Antibody Fv designs against a Pedobacter response regulator

The target is a response regulator from Pedobacter, possibly a single domain of the protein. The site combines two helices with nearby loops and the start of the N-terminal strand.

Target sequence: MKKILIIGTNEPIVKTIARLIEKNGQFIAETATNITEALQTCEQHALCLILIGAGINEADEQQFMQFLKTDYPNIPVIRHYGGGSGLLYAEIHQALGTLPQP

Starting Fv: VH: EVQLQQSGTVLARPGASVKMSCEASGYTLDSGRSHWVKQRPGQGLEWIGAIRPRYGLKSYIQKFKGKAKLTAVTSTTSVYMELSSLTNEDSAVYYCTLLIRRTGDEYWGQGTLVTVSA VL: EIVLTQSPVTLSVTPGDSVSLSCRASRDVERYLHWFQQTSHESPRLLIKYATELASGIPSRFSGSGSGTDFTLSINSVETEDFGMYFCQQSSDAPHTFGGGTKLEIK

Backbone model:
């Protein structure tokens, strides 16, 4: 089952997004609340997608994006700052180049 | 062409520590992940852990937490593994590898033989 | 941790035979399954990466197939240099565990 990493500083929000991602049984969600955890998670698990949520400051996000560009250039990254509620699955499948499953 | 050169055979007493080295040529450690693997005679391969020198990231299988210590100097092409509190169960060949993340190719050193005896 | 079970433990063949070696994972590892060869007293070397991709410098008589939990390494027309140990390894989740190995030996 494919794995998605969700990054955000608000742990309850990150856990809620993780539950939504796992709801249809298509994905396993990994979570990180800071960039150090995100780096470690990329090294521990083979990921298909990374979702950057709220609370990550610009400098940290830039550092993380440079890491991904260098070491994981083929993993899609999307940003989900709480906007577009109910569109999460469509955004994920668009980033993966797949059609949403019923 | 990537080559890994490991340090020489170690003869040690029980309770001692050993630090072995792995030096890469033809590639920098910045772009790769170094894995460490144990092989005892008549046994298979046992993954010990990995280090990403550029990012200071390390991981170990639970069995080797507190037993093995991986280090590197980020300005060099070398990684090190220290084994502590040696017993004869630690007598084995220890391999270092370099995994090139971009290609998935993995290169192996020649191994370091560690023999622990009273 | 993910357990990899290899079978058979030993396979005795004559040069020229074609063989298949099995690796089964305790959890879905997708395509993150790799095969290594270790001939007498040498370091292991990578044969197949990501279940099906031939590693650099590996002869085309080696091939890999499978995904998820069931994987196969095939050797078409075994040569004398092919006898030795074969290990699978997963990289889906740390720790990156190895299987117990299959010994390919001359009959």
């Amino acid at each position: 089952m494919k794995k998605i990493l969700i990054i955000g500083t608000n742990e309850p929000i990150v856990k809620t997004i993780a539950r939504l991602i796992e709801k249809n049984g298509q994905f396993i969600a990994e979570t990180a609340t800071n960039i150090t955890e995100a780096l470690q998670t990329c090294e521990q698990h083979a990921l298909c997608l990374i979702l950057i949520g709220a609370g990550i400051n610009e400098a940290d996000e830039q550092q993380f994006m440079q890491f991904l560009k260098t070491d994981y250039p083929n993993i899609p990254v999307i940003r989900h700052y709480g906007g577009g509620s109910g569109l999460l699955y469509a955004e994920i499948h668009q980033a993966l180049g797949t059609l949403p499953q019923p | 062409e990537v080559q890994l050169q490991q340090s020489g055979t170690v003869l040690a007493r029980p309770g001692a520590s050993v630090k072995m080295s792995c030096e890469a040529s033809g590639y920098t450690l910045d772009s790769g992940r170094s894995h460490w693997v144990k092989q005892r005679p008549g046994q298979g391969l046992e993954w010990i852990g990995a280090i990403r020198p550029r990012y200071g990231l390390k991981s170990y299988i639970q069995k080797f937490k507190g037993k093995a210590k991986l280090t590197a100097v980020t300005s060099t092409t070398s990684v090190y593994m220290e084994l502590s509190s040696l017993t004869n169960e630690d007598s084995a060949v220890y391999y270092c590898t370099l995994l090139i993340r971009r290609t998935g190719d993995e290169y192996w050193g020649q191994g370091t033989l560690v023999t622990v005896s009273a | 941790e993910i357990v990899l079970t290899q079978s058979p433990v030993t396979l005795s063949v004559t040069p020229g035979d074609s063989v298949s070696l099995s690796c089964r994972a305790s959890r879905d590892v997708e395509r993150y399954l790799h095969w290594f060869q270790q001939t007498s007293h040498e370091s292991p070397r990578l044969l197949i990466k990501y279940a099906t991709e031939l590693a650099s410098g590996i002869p085309s008589r080696f091939s890999g197939s499978g995904s998820g939990t069931d994987f196969t390494l095939s050797i078409n027309s075994v040569e004398t240099e092919d006898f030795g140990m074969y290990f699978c390894q997963q990289s889906s989740d740390a720790p990156h565990t190895f299987g117990g190995g299959t010994k390919l030996e001359i009959k």

Every structure and outcome here is computed, so statements about binding are predictions, not measurements. Numbering runs sequentially along each chain and follows no antibody scheme. The baseline is the best design so far, initially the starting Fv.

Design 1 combines heavy-chain L57T and R102Q, and ranks worse. In CDR-H2, Thr57 still rests against target Leu39 and Glu43, as leucine does. In CDR-H3, Arg102 hydrogen-bonds to the backbone of target Thr70, which glutamine only grazes. Either the lost bond or the smaller, more polar threonine could be responsible.

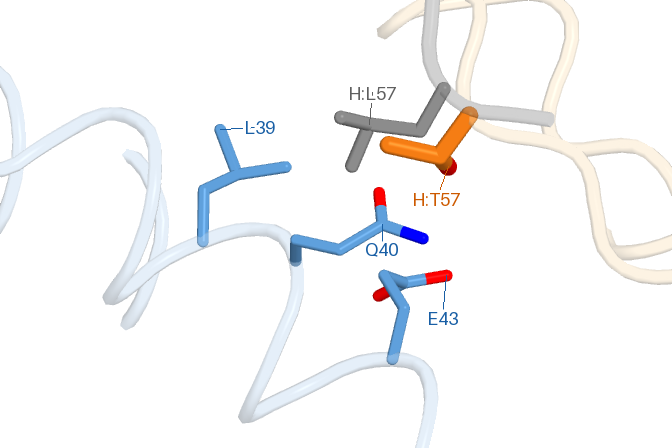
Heavy-chain L57T, with the old side chain gray, the new one orange, and target Leu39, Gln40 and Glu43 blue. These views use one predicted model apiece and draw its polar contacts as dashes; some don't hold up in repeat predictions, and the text doesn't count them.

Design 2 makes light-chain Y32L and D93N, and predicted affinity decreases sharply. In the baseline, Tyr32 of CDR-L1 lies against target Ala46, while Asp93 of CDR-L3 forms a salt bridge with target Lys3 and a hydrogen bond with His45. The new complex cannot be modelled reliably, so neither replacement can be singled out.

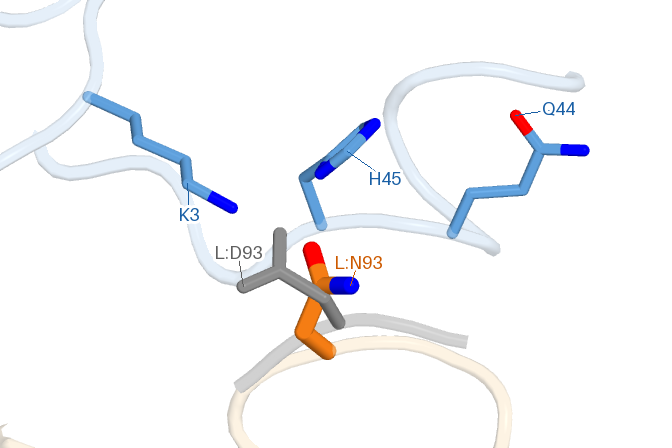
Light-chain D93N with target Lys3, Gln44 and His45.

Design 3, heavy-chain Y55H with light-chain Y32V, ranks far worse. Tyr55 of CDR-H2 originally contacts target Phe67 and hydrogen-bonds to Asp71. No dependable binding geometry emerges for the variant. Both designs that remove light-chain Tyr32 fare badly, hinting that its ring matters beside target Ala46, but each includes a second replacement.

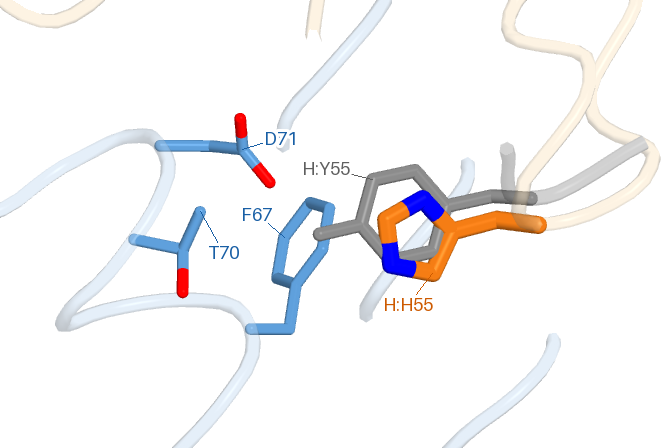
Heavy-chain Y55H with target Phe67, Thr70 and Asp71.

Design 4 pairs heavy-chain R52L with light-chain E30L, and the predicted effect is negative. Leu52 in CDR-H2 still touches target Glu43 but loses the arginine's salt bridges to Glu43 and Asp71. Leu30 in CDR-L1 keeps contact with target Lys2 and adds Met1. Removing a positive charge opposite two acids is the likelier cost.

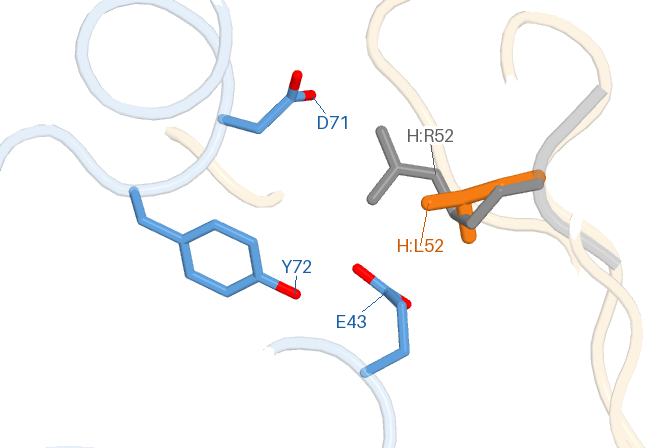
Heavy-chain R52L with target Glu43, Asp71 and Tyr72.

Design 5, light-chain S92W, ranks about the same. This CDR-L3 position trades a hydrogen bond to target Lys3 for packing against Lys3 and Ala46, and its backbone bond to Ala46 survives. The gain and loss may cancel. The starting Fv remains the baseline.

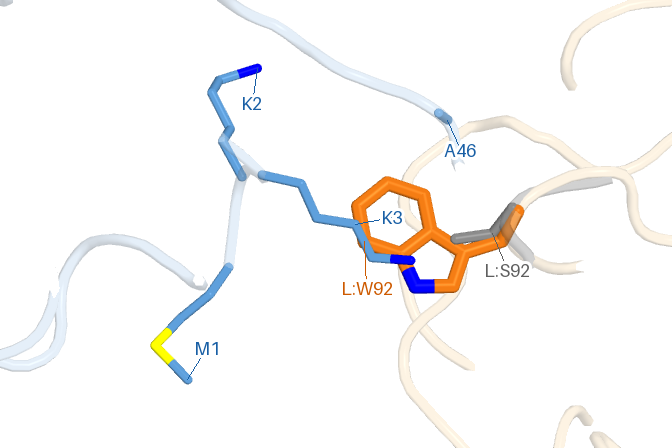
Light-chain S92W with target Met1, Lys2, Lys3 and Ala46.

Design 6 introduces light-chain A94R, and predicted affinity increases. Ala94 in CDR-L3 touches target Gln44 and pairs with its backbone. Arginine keeps both interactions, adds another hydrogen bond to Gln44, and lies along target Glu43, forming a salt bridge and bonding to its backbone. Nearby, heavy-chain Arg52 lets go of Glu43, while heavy-chain Arg33 gains a salt bridge to target Asp71. A long cationic side chain appears to suit this acidic patch. A94R enters the baseline.

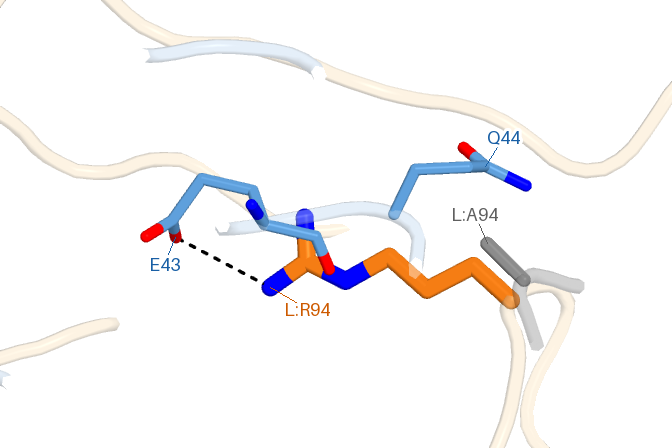
Light-chain A94R with target Glu43 and Gln44.

Design 7 makes light-chain E30L alone, leaving predicted affinity essentially unchanged. Glu30 only brushes target Lys2 in this baseline, whereas leucine settles against Met1 and Lys2. The added packing brings no evident benefit and is not kept. This also points to heavy-chain R52L as the liability in design 4, although the baseline differs.

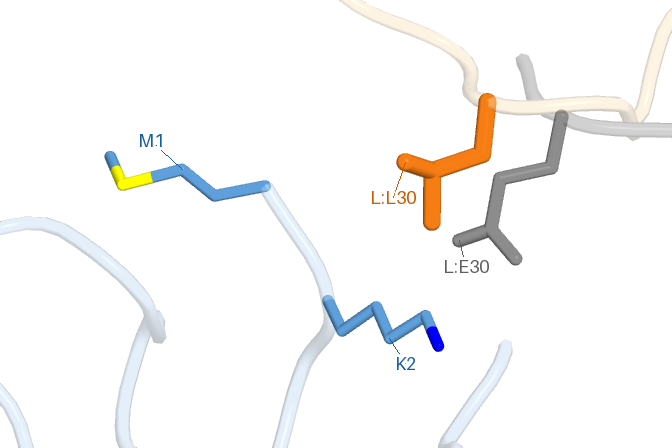
Light-chain E30L with target Met1 and Lys2.

Design 8, heavy-chain Y55R, has a strongly negative predicted effect. Arginine contacts target Phe67 as tyrosine does, but its neighbours lose their hold. Heavy-chain Leu57 leaves target Leu39 and Gln40, and the backbone of heavy-chain Lys58 no longer bonds to Gln40. A long, charged residue beside this hydrophobic surface may displace CDR-H2.

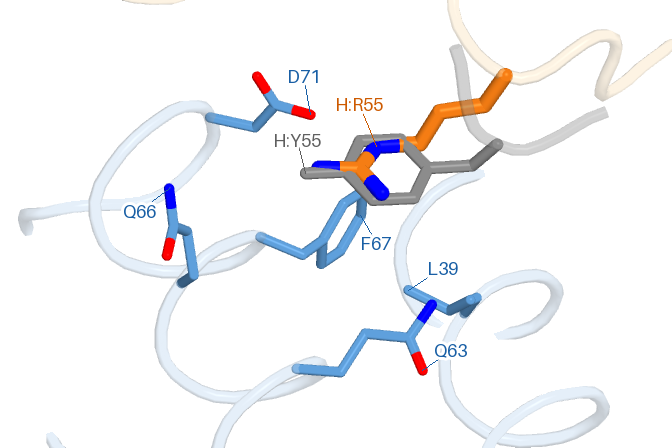
Heavy-chain Y55R with target Leu39, Gln63, Gln66, Phe67 and Asp71.

Design 9 carries light-chain D28R and ranks far worse. Asp28 in CDR-L1 makes only marginal contact with target Met1, and the variant has no trustworthy docked structure, so contacts do not explain the drop. Repulsion from the target's positively charged N-terminal stretch is one possibility.

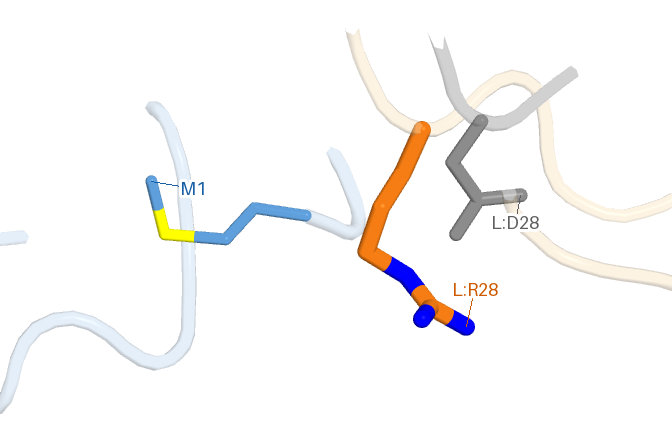
Light-chain D28R with target Met1.

Design 10 combines heavy-chain Y55Q and light-chain D93Q, and predicted affinity decreases steeply. The replacements remove the ring that meets target Phe67 and the carboxylate that engages target Lys3 and His45. The antibody's placement becomes too uncertain to read new contacts or divide the blame.

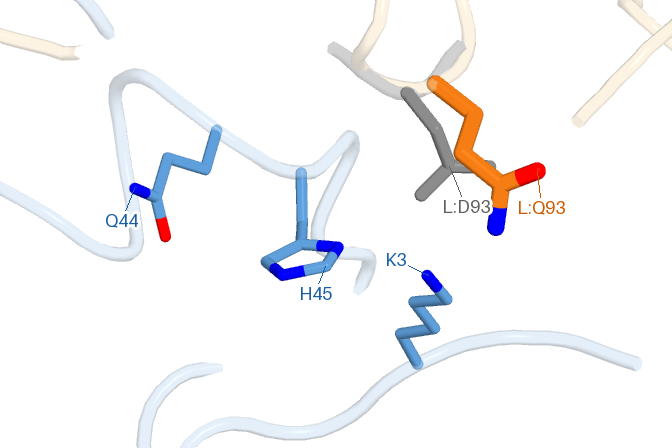
Light-chain D93Q with target Lys3, Gln44 and His45.

Design 11, light-chain D93N alone, ranks far worse. Asparagine preserves the hydrogen bond to target His45 but loses the salt bridge to Lys3. Light-chain Ser92 gains a backbone hydrogen bond to that lysine, while the heavy chain loses contacts with target Gln40 and Glu43. Because asparagine is nearly the same shape as aspartate, the negative charge is probably what matters.

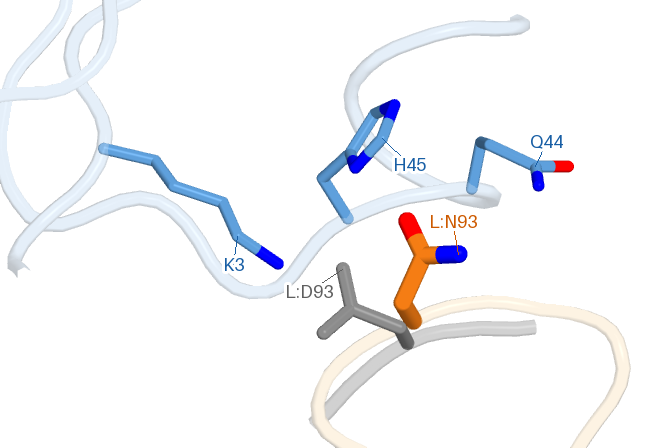
Light-chain D93N with target Lys3, Gln44 and His45.

Design 12 makes heavy-chain R101Q and light-chain S92D, and the predicted effect is positive. Gln101 in CDR-H3 lies against target Asp71 and Tyr72, as arginine does. Asp92 retains the backbone bond to target Ala46 and adds a salt bridge to Lys3. Elsewhere, heavy-chain Arg102 reaches target Pro73 and light-chain Glu30 engages target Met1, while CDR-H2 releases target Gln40. The new charge pair is a plausible cause, though the two replacements are not tested separately. Both join the baseline.

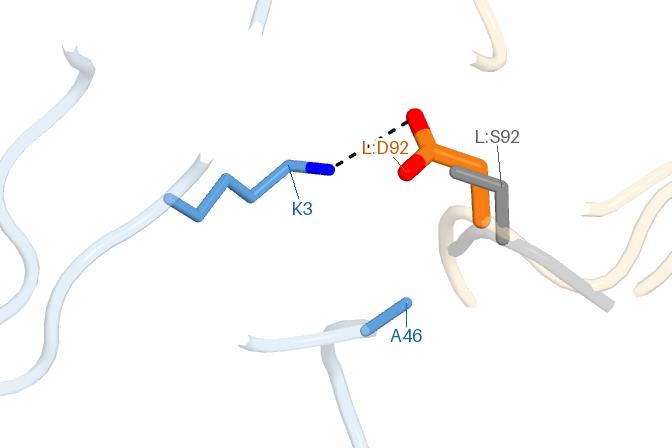
Light-chain S92D with target Lys3 and Ala46.

Design 13, heavy-chain Y55G with light-chain S91T, ranks about level with the baseline and is not retained. Glycine gives up the tyrosine's contact with target Phe67, but heavy-chain Arg52 now touches that ring, perhaps compensating. Light-chain position 91 hardly reaches target Ala46 with either side chain. An aromatic residue at heavy-chain position 55 thus seems dispensable in this background.

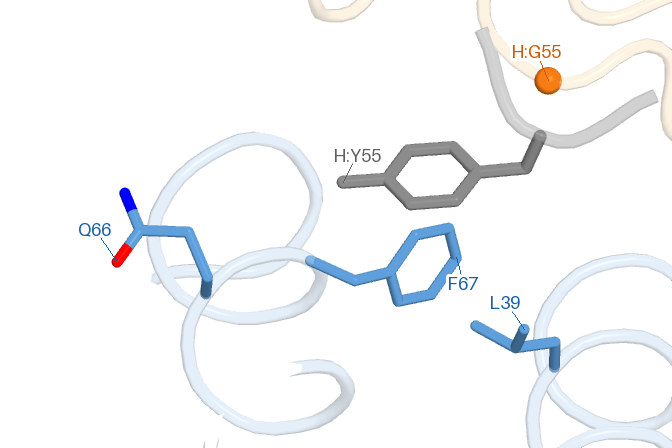
Heavy-chain Y55G with target Leu39, Gln66 and Phe67.

Design 14 introduces heavy-chain Q101E, and predicted affinity decreases greatly. Glutamate keeps the packing against target Asp71 and Tyr72, but this puts one acid beside another. Salt bridges disappear between heavy-chain Arg33 and target Asp71, and between light-chain Glu30 and target Lys2. Heavy-chain Arg52 gains contact with target Glu43, and heavy-chain Tyr55 bonds to Asp71. Since arginine and glutamine are both tolerated at position 101, charge repulsion is the likely problem.

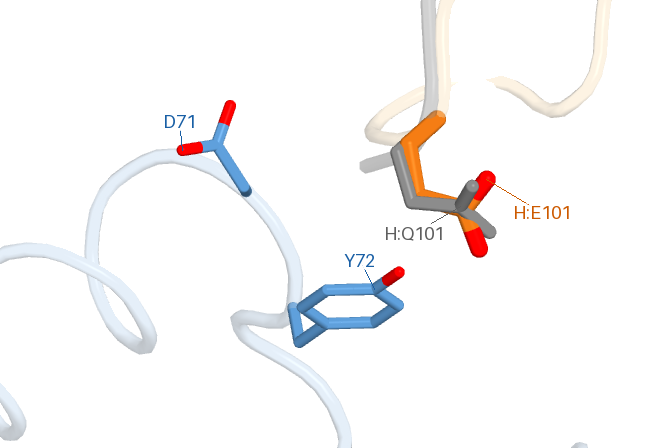
Heavy-chain Q101E with target Asp71 and Tyr72.

Design 15 applies light-chain E30L to the current baseline, with a roughly neutral predicted effect. Here Glu30 touches target Met1 and Lys2, bonds to both backbones and forms a salt bridge with Lys2. Leucine keeps only the packing against Lys2. Heavy-chain Leu57 regains target Gln40, while light-chain Arg27 approaches the like charge of target Lys3. The glutamate's polar contacts seem to give little net benefit, perhaps because water competes for them. The baseline stands.

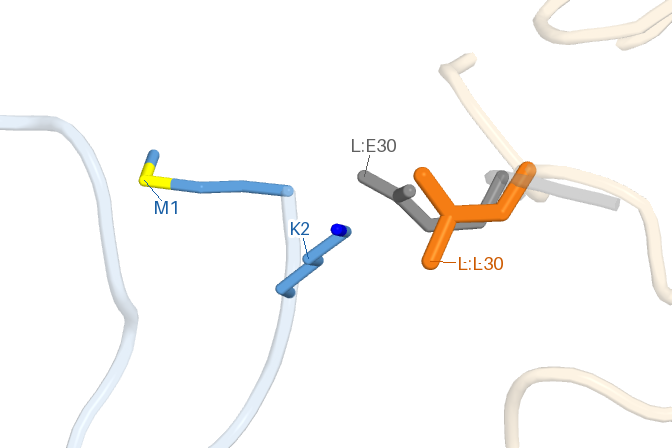
Light-chain E30L with target Met1 and Lys2.

Design 16 pairs heavy-chain Y55F with light-chain D93P and ranks worse. Phe55 keeps target Phe67 and adds Thr70. Pro93 rests against target His45 but loses both the hydrogen bond to it and the salt bridge to Lys3. Backbone hydrogen bonding also changes at light-chain Asp92 and Arg94, and light-chain Glu30 loses its salt bridge to target Lys2. The missing charge at position 93 is the probable cause, though the paired replacements leave room for doubt.

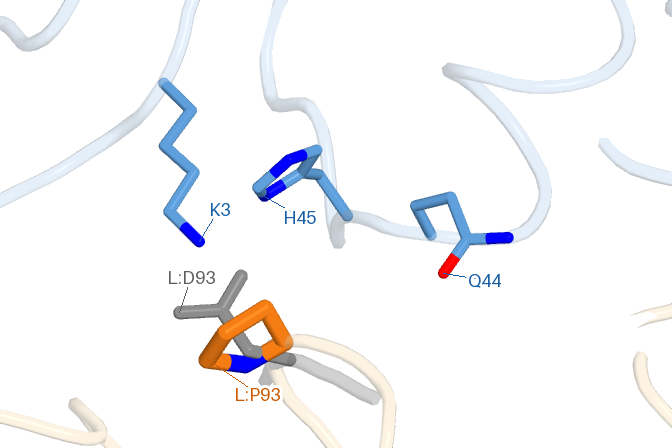
Light-chain D93P with target Lys3, Gln44 and His45.

The best overall is design 12, carrying heavy-chain R101Q and light-chain S92D and A94R. It ranks far better than the starting Fv, and its interface is predicted with confidence.

Final Fv: VH: EVQLQQSGTVLARPGASVKMSCEASGYTLDSGRSHWVKQRPGQGLEWIGAIRPRYGLKSYIQKFKGKAKLTAVTSTTSVYMELSSLTNEDSAVYYCTLLIQRTGDEYWGQGTLVTVSA VL: EIVLTQSPVTLSVTPGDSVSLSCRASRDVERYLHWFQQTSHESPRLLIKYATELASGIPSRFSGSGSGTDFTLSINSVETEDFGMYFCQQSDDRPHTFGGGTKLEIK

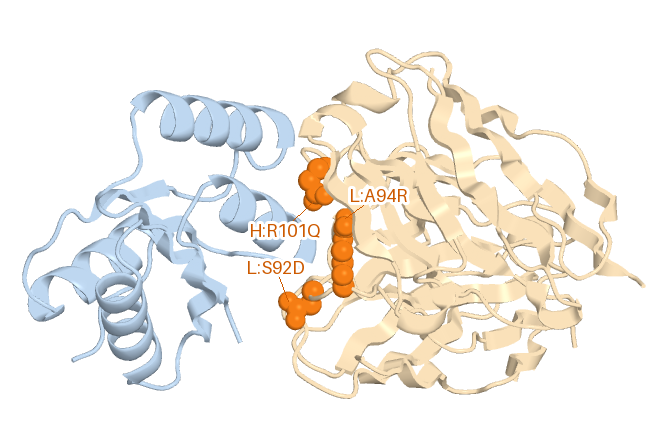
The final complex, with the target pale blue, the binder pale orange, and side chains that differ from the start as orange spheres.

The predictions favor matching the two charged patches of this site. Opposite target Lys3, they favor aspartate at light-chain position 93 and probably at 92. Opposite target Glu43 and Asp71, they favor arginine at light-chain position 94 and probably heavy-chain position 52, supported by heavy-chain Arg33, which is never varied. Neutral glutamine suits heavy-chain position 101. Light-chain Tyr32 against target Ala46 and heavy-chain Leu57 against target Leu39 look worth keeping, though the evidence comes only from paired replacements. Light-chain position 30 accepts either glutamate or leucine.

The changes to avoid are neutralizing light-chain Asp93, placing glutamate at heavy-chain position 101, and putting arginine at light-chain position 28 or heavy-chain position 55. Extra hydrophobic packing near the target's N-terminus leaves predicted affinity about where it is.